A nanobody against a nematode acetyltransferase

A tyrosine on one of the target's strands sits where all three binding loops of our nanobody meet. The target is a GNAT-family acetyltransferase domain protein from Ditylenchus destructor. Every structure and binding effect here is computed, not measured, and may be mistaken.

Here is the target: MMNFQVWPGIDTYTGVYCTFAFGAFIEEKADETTLEQLVGAIALNDVVPFRREEYTRILNDDAEKYGYITYFLTHPDTKYRGQGIGSNLYRKVLAEYKKRFKRNKYGLFLDVGQRKLEQKKMYEHLGLRKVGEFGYGESDVDDVYAITWNTS

And here is the starting binder: QVQLVESGGGLVQAGGSLRLSCAASGRTYSIINVGWFRQAPGKEREFVAAIFLAFGMTYYADSVKGRFTISRDNAKNTVYLQMNSLKPEDTAVYYCAADGDPKGLDIEPEDYDYWGQGTQVTVSS

Folding the sequences together gives this model.
Amino acid sequence: MMNFQVWPGIDTYTGVYCTFAFGAFIEEKADETTLEQLVGAIALNDVVPFRREEYTRILNDDAEKYGYITYFLTHPDTKYRGQGIGSNLYRKVLAEYKKRFKRNKYGLFLDVGQRKLEQKKMYEHLGLRKVGEFGYGESDVDDVYAITWNTS
Amino acid sequence: QVQLVESGGGLVQAGGSLRLSCAASGRTYSIINVGWFRQAPGKEREFVAAIFLAFGMTYYADSVKGRFTISRDNAKNTVYLQMNSLKPEDTAVYYCAADGDPKGLDIEPEDYDYWGQGTQVTVSS
């Protein structure tokens, strides 16, 4: 039912860099045709492209040891809820990230606006924990969520 | 640091069409989500449509699905709302909004950082 498509490189429309991304699609059938609906996306940079010193302080560790989730979104239509779209995207990005970088990286992190309550619940469900805050001003504060993994 | 300007509103008969434009200027690189909202007199601002620019994911309110199409022209930093089969209940001031948080495609007005001043759409019966 759910199909995944990997997108390498930069999105030329926004100029936002990512190392790779996954899109999640659900097939919808109409008579003899099959149509695909984009229902989520996740994108990762192997190293955060900005403010590395600030993230190093927040992580209390070298930010270059962590992948940075640049985008992580699911389609807001409630008919797609409860289908594990976010969990499946996260699992895909995690598997590809570990495949590409398993010997050099300690975890992943992202930042999210403090008002984005549903996204924060999803991140916590996936095992990420808040590790700090990054402010743009008095009212524009992002929470930083991270997950670590380790190999001995 | 981002300015949004709507245009394309006007008076149209029921069943007609209009195309709204939302032109962005300033630090347009920071714009990741663009949404259209509308507000009729005495009512709360309601979600119409949104687009996540990076991947072109779109979402529509049920009341406009199949009639309205949101699209983008990144070369012009402009998002469009094509409104077809217009009804009198579509009469409202239409606002475009932008959200610089790449972690969500939001449908709540509170989640958008930048707003245009609006363009009036009036649909006569």

That tyrosine is target Y71. We number sequentially along each chain, without an antibody scheme. Substitutions are always in the binder, and each step starts from the running best.

We begin in CDR2 with F52N and A54V. Both old residues rest on target Y71, and F52 also on L73. Predicted binding goes up, so we keep both. N52 retains only L73, while V54 holds Y71 and adds T12. Valine may fill the space better, but the two share the credit.

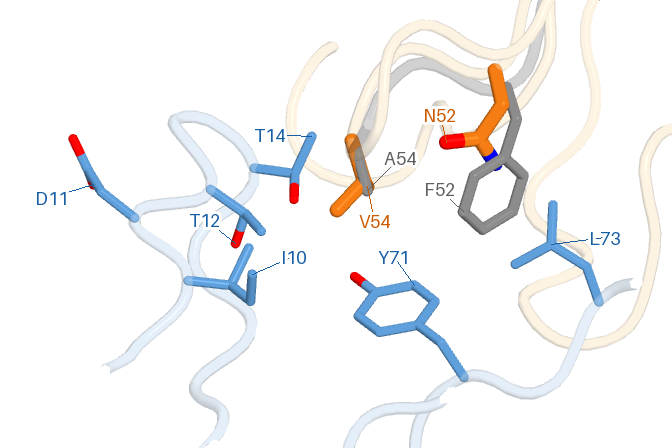
A54V and F52N near target T12, Y71 and L73, with old side chains gray, new ones orange and target residues blue. Throughout, dashed lines are the polar contacts of just the one model drawn; only those that persist from model to model count as bonds in the text.

Now Y29K and K103P. In CDR1, Y29 touches target T14. In CDR3, K103 lies against target F72, hydrogen-bonds to the backbone of T70 and D111, and forms a salt bridge with D111. The pair appears, in the model, to compromise binding severely. The pose changes, putting K29 by target Y136 and D142, and P103 on L73 and P76. Losing the lysine's polar anchor may explain the move.

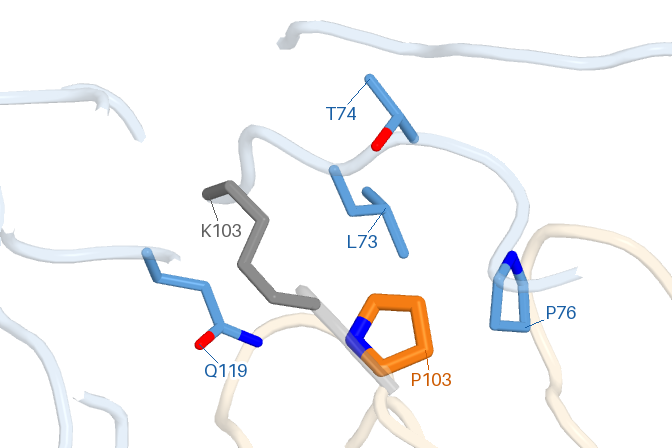
K103P near target L73 and P76, with the old binder laid onto the new pose.

Introduce M57L and K103L, replacing that lysine and a CDR2 methionine spread over target L38 to G40 and L73 to H75, and you get a steep decline in predicted binding. No reliable pose emerges. Leucine lacks both lysine's charge and methionine's flexible reach, and either could matter.

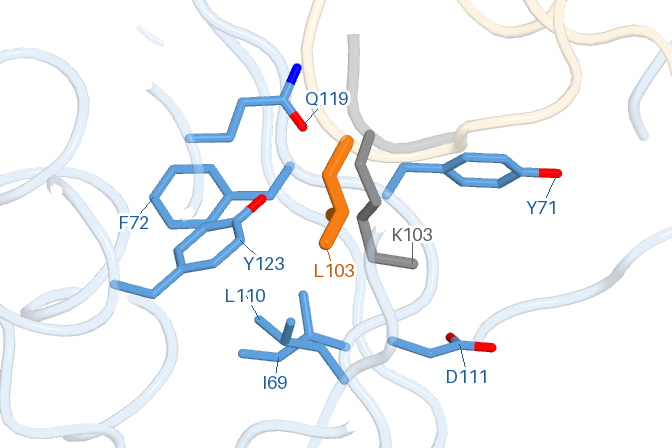
K103L with target F72, L110 and D111.

I31L alters a CDR1 residue that only grazes target Y13 and T14. It is predicted to be neutral, and we leave it behind. Leucine grazes the same pair, suggesting a peripheral position.

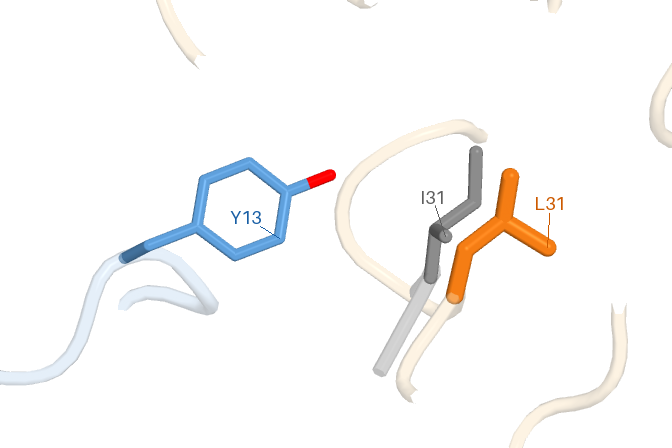
I31L beside target Y13.

Next is F55L, at a CDR2 ring nestled among target W7, I10, A41, Y71 and L73. The variant is predicted to bind far less strongly than the running best. The model cannot place it with confidence. Leucine is hydrophobic too, so this pocket probably wants the broad, flat ring.

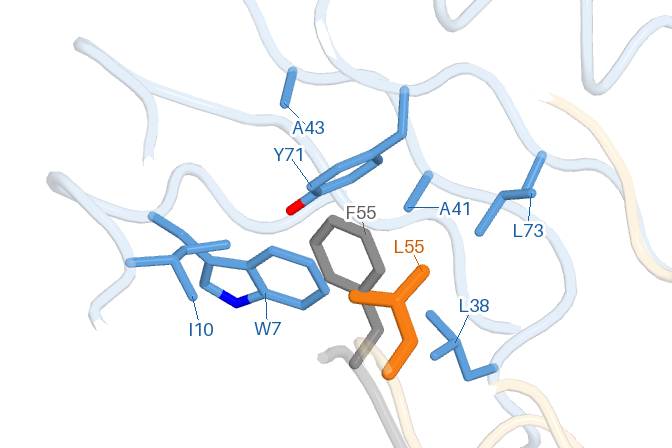
F55L among target W7, I10, A41, Y71 and L73.

D101I and D106I replace CDR3 aspartates that each form a salt bridge with target K116. Compared with the running best, this binder shows a large loss of predicted affinity. Again there is no dependable pose, plausibly because isoleucines cannot balance the lysine's charge.

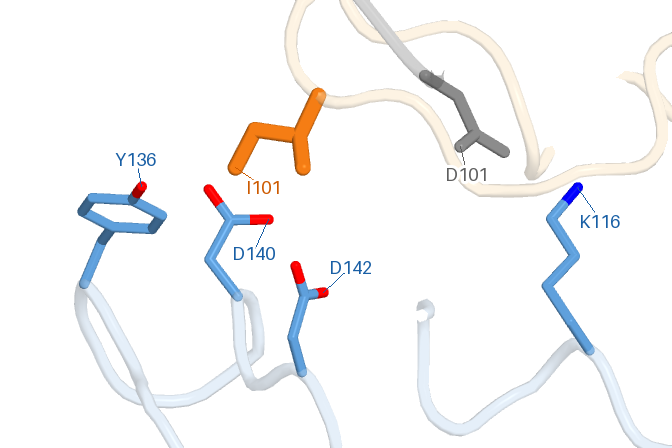
D101I near target K116, with the variant laid onto the earlier pose.

Take K103V and E110W, changing the lysine paired with target D111 and a CDR3 glutamate that brushes R115. Predicted binding is sharply down. W110 still only brushes R115. V103 touches target F72, V112 and Q119 but loses the polar bonds, which packing apparently cannot replace.

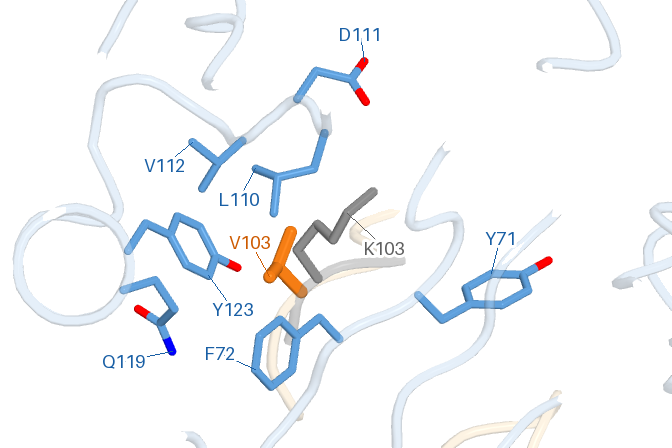
K103V with target F72, D111, V112 and Q119.

G104S adds a side chain where CDR3 skims target F72, L73 and Q119. It appears to boost computed binding, and joins the running best. Serine adds a light touch on target K116 and might steady the loop, though the contacts explain little.

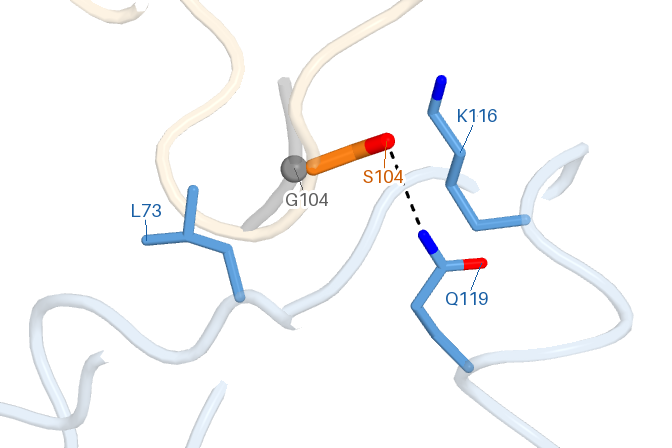
G104S near target L73, K116 and Q119.

Introduce L53W and F55H, at the CDR2 leucine on target Y13 and the ring in the W7 pocket, and you get no real shift in predicted binding. We keep neither. W53 barely reaches target D11, and H55 retains just Y71 and L73. With other contacts lost too, the tolerance is unexplained.

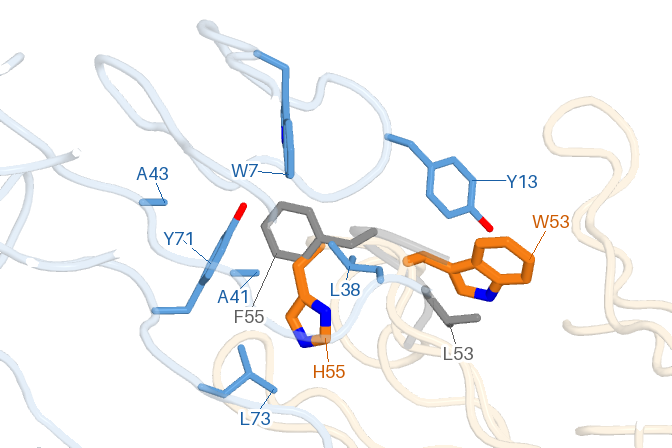
F55H and L53W near target W7, Y13, Y71 and L73.

Then come Y59S and P102R. In CDR2, Y59 covers target H75, P76 and D77. In CDR3, P102 rests on Y71 and makes a backbone hydrogen bond with F72. The pair is predicted to be beneficial, and both carry forward. S59 touches only P76, while R102 keeps the proline's contacts and adds target F50 and T70. That reach is the likelier cause, though it isn't isolated.

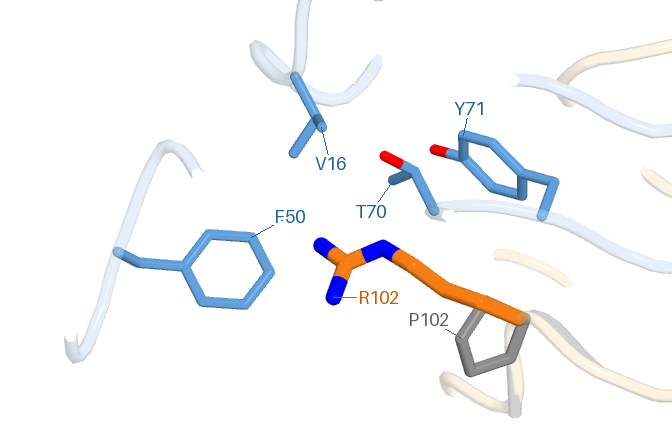
P102R with target F50, T70 and Y71.

L53I with F55H revisits the residues on target Y13 and in the W7 pocket. This variant is predicted to bind less strongly than the running best. I53 moves to target T14, and H55 again lets go of W7, I10 and A41. An underfilled pocket may contribute, although histidine was tolerated with a different partner and background.

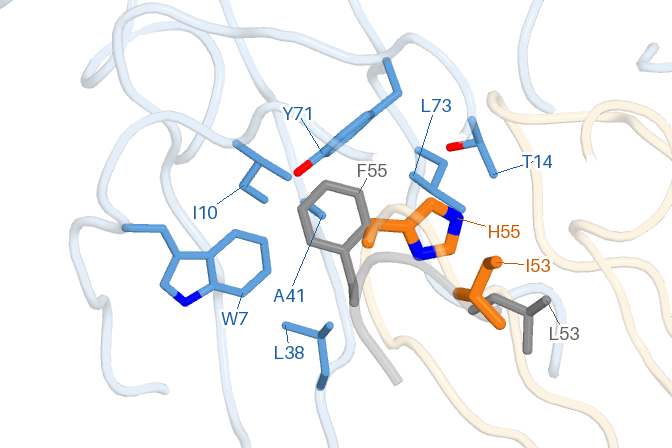
F55H and L53I near target W7, T14, Y71 and L73.

With L53F and F55W at those same two sites, the binder shows a large loss of predicted affinity. Yet F53 keeps target Y13, and W55 retains the pocket contacts and adds A21 and A43. Crowding is possible, but the contacts alone don't explain the drop.

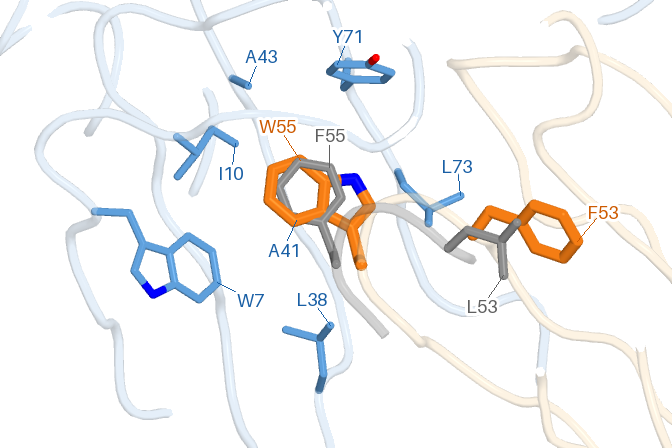
F55W and L53F with target W7, A41, A43 and Y71.

Now L53V and S59T, whose old residues touch target Y13 and P76 respectively. Predicted binding is flat, so the running best stands. T59 keeps P76 and V53 has no lasting contact, suggesting that the Y13 contact is dispensable.

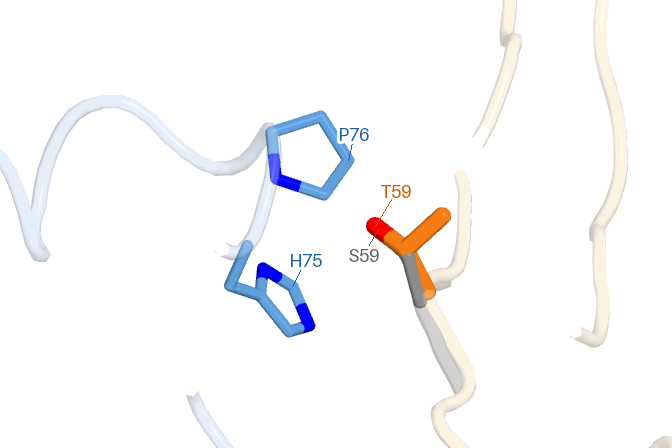
S59T beside target H75 and P76.

S59W and R102G replace the serine on target P76 and the arginine across F50, T70 and Y71. They appear to compromise modelled binding. W59 covers target H75 to D77, but G102 keeps only the backbone bond to F72. The packing lost at 102 probably outweighs any gain at 59.

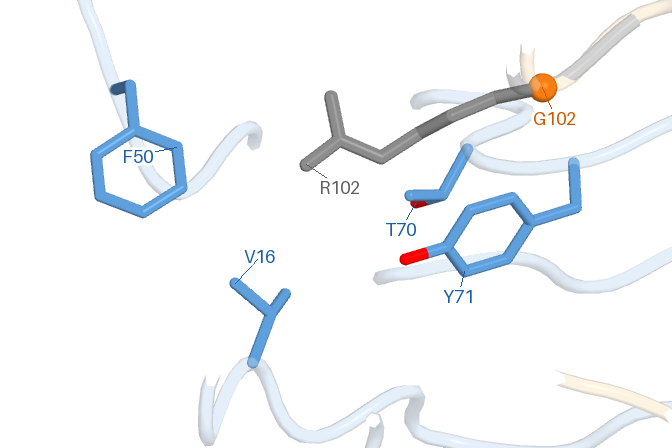
R102G with target F50, T70 and Y71.

Introduce I32E, where CDR1 leans on target T14 and Y71, and you get no shift in predicted binding, so isoleucine stays. Glutamate keeps both contacts and hydrogen-bonds to Y71, perhaps just repaying the cost of partly burying a charge.

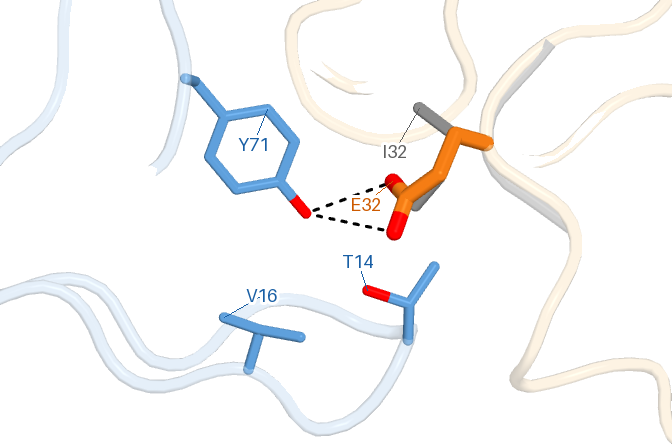
I32E beside target T14 and Y71.

R102I, alone, replaces the arginine spanning target F50, T70 and Y71. It is predicted to be strongly detrimental. Isoleucine keeps Y71 but loses the other two and the backbone bond to F72. Branching near the backbone may disturb that bond, which proline and glycine both preserve.

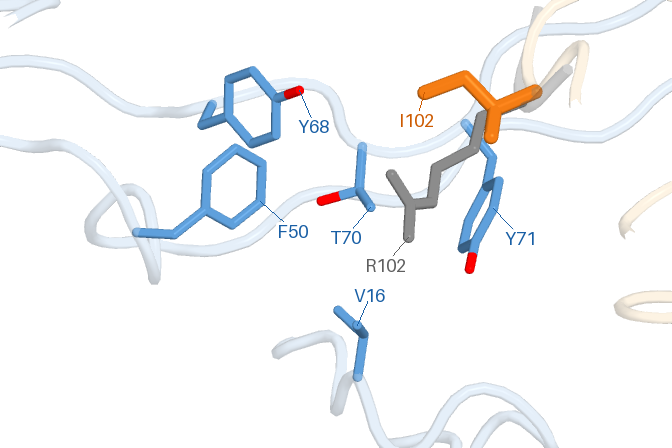
R102I with target F50, T70 and Y71.

N52M and M57R change two residues on target L73, with M57 also reaching L38 to G40 and H75. The variant is predicted to bind much less strongly than the running best. No trustworthy pose is found. A charge on that largely nonpolar patch is a plausible cause, though M52 could also crowd it.

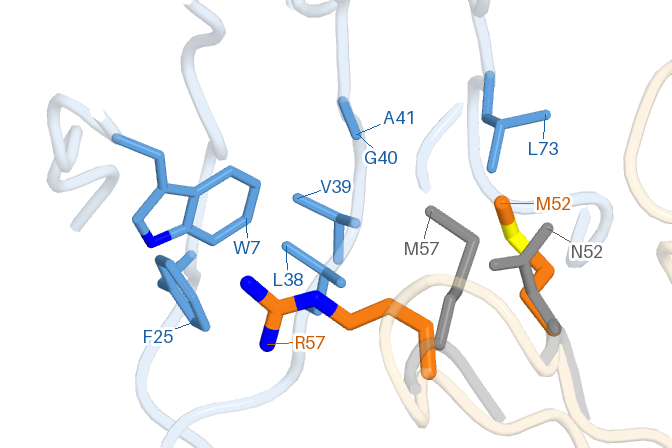
M57R and N52M near target L38, V39 and L73, with the variant laid onto the earlier pose.

R102K and D111Y replace the arginine over target F50, T70 and Y71, and the binder's own D111, a CDR3 salt-bridge partner of target K116. Predicted affinity is essentially unchanged, and neither is kept. K102 loses F50 but holds T70, Y71 and the backbone bond. Y111 lies against target R115 and K116, so packing may offset the lost bridge.

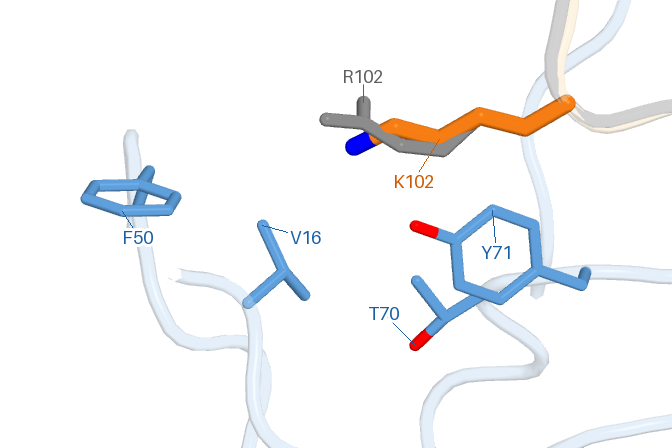
R102K with target F50, T70 and Y71.

The best design overall carries F52N, A54V, Y59S, P102R and G104S. It is predicted to bind far better than the start, with a confidently modelled interface.

Its sequence is: QVQLVESGGGLVQAGGSLRLSCAASGRTYSIINVGWFRQAPGKEREFVAAINLVFGMTSYADSVKGRFTISRDNAKNTVYLQMNSLKPEDTAVYYCAADGDRKSLDIEPEDYDYWGQGTQVTVSS

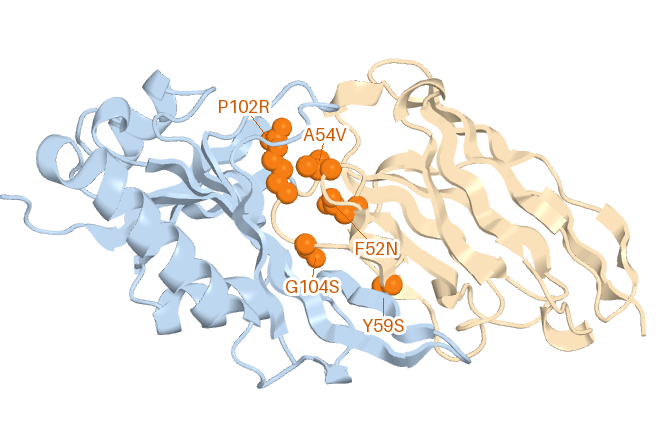
The final complex, with the target pale blue, the binder pale orange and side chains that differ from the start as orange spheres.

So what does this target want? The predictions favor phenylalanine at binder 55, in the pocket by target W7 and Y71. Leucine fails there, tryptophan fares badly alongside L53F, and histidine is uncertain. They favor a long, unbranched, basic side chain at binder 102, lying across target T70 and Y71 with the backbone bond to F72 intact. Avoid isoleucine there.

They also favor binder M57 on the patch around target L38 and L73, lysine at binder 103 for target D111, and aspartates at binder 101 and 106 for target K116, although these were only changed in paired substitutions. Serine suits binder 104, and asparagine at 52 with valine at 54 works as a pair. Binder positions 31, 32 and 59 look more forgiving. Avoid trading the central charge pairs for hydrophobic packing, and don't assume that a bigger side chain with more contacts improves predicted binding.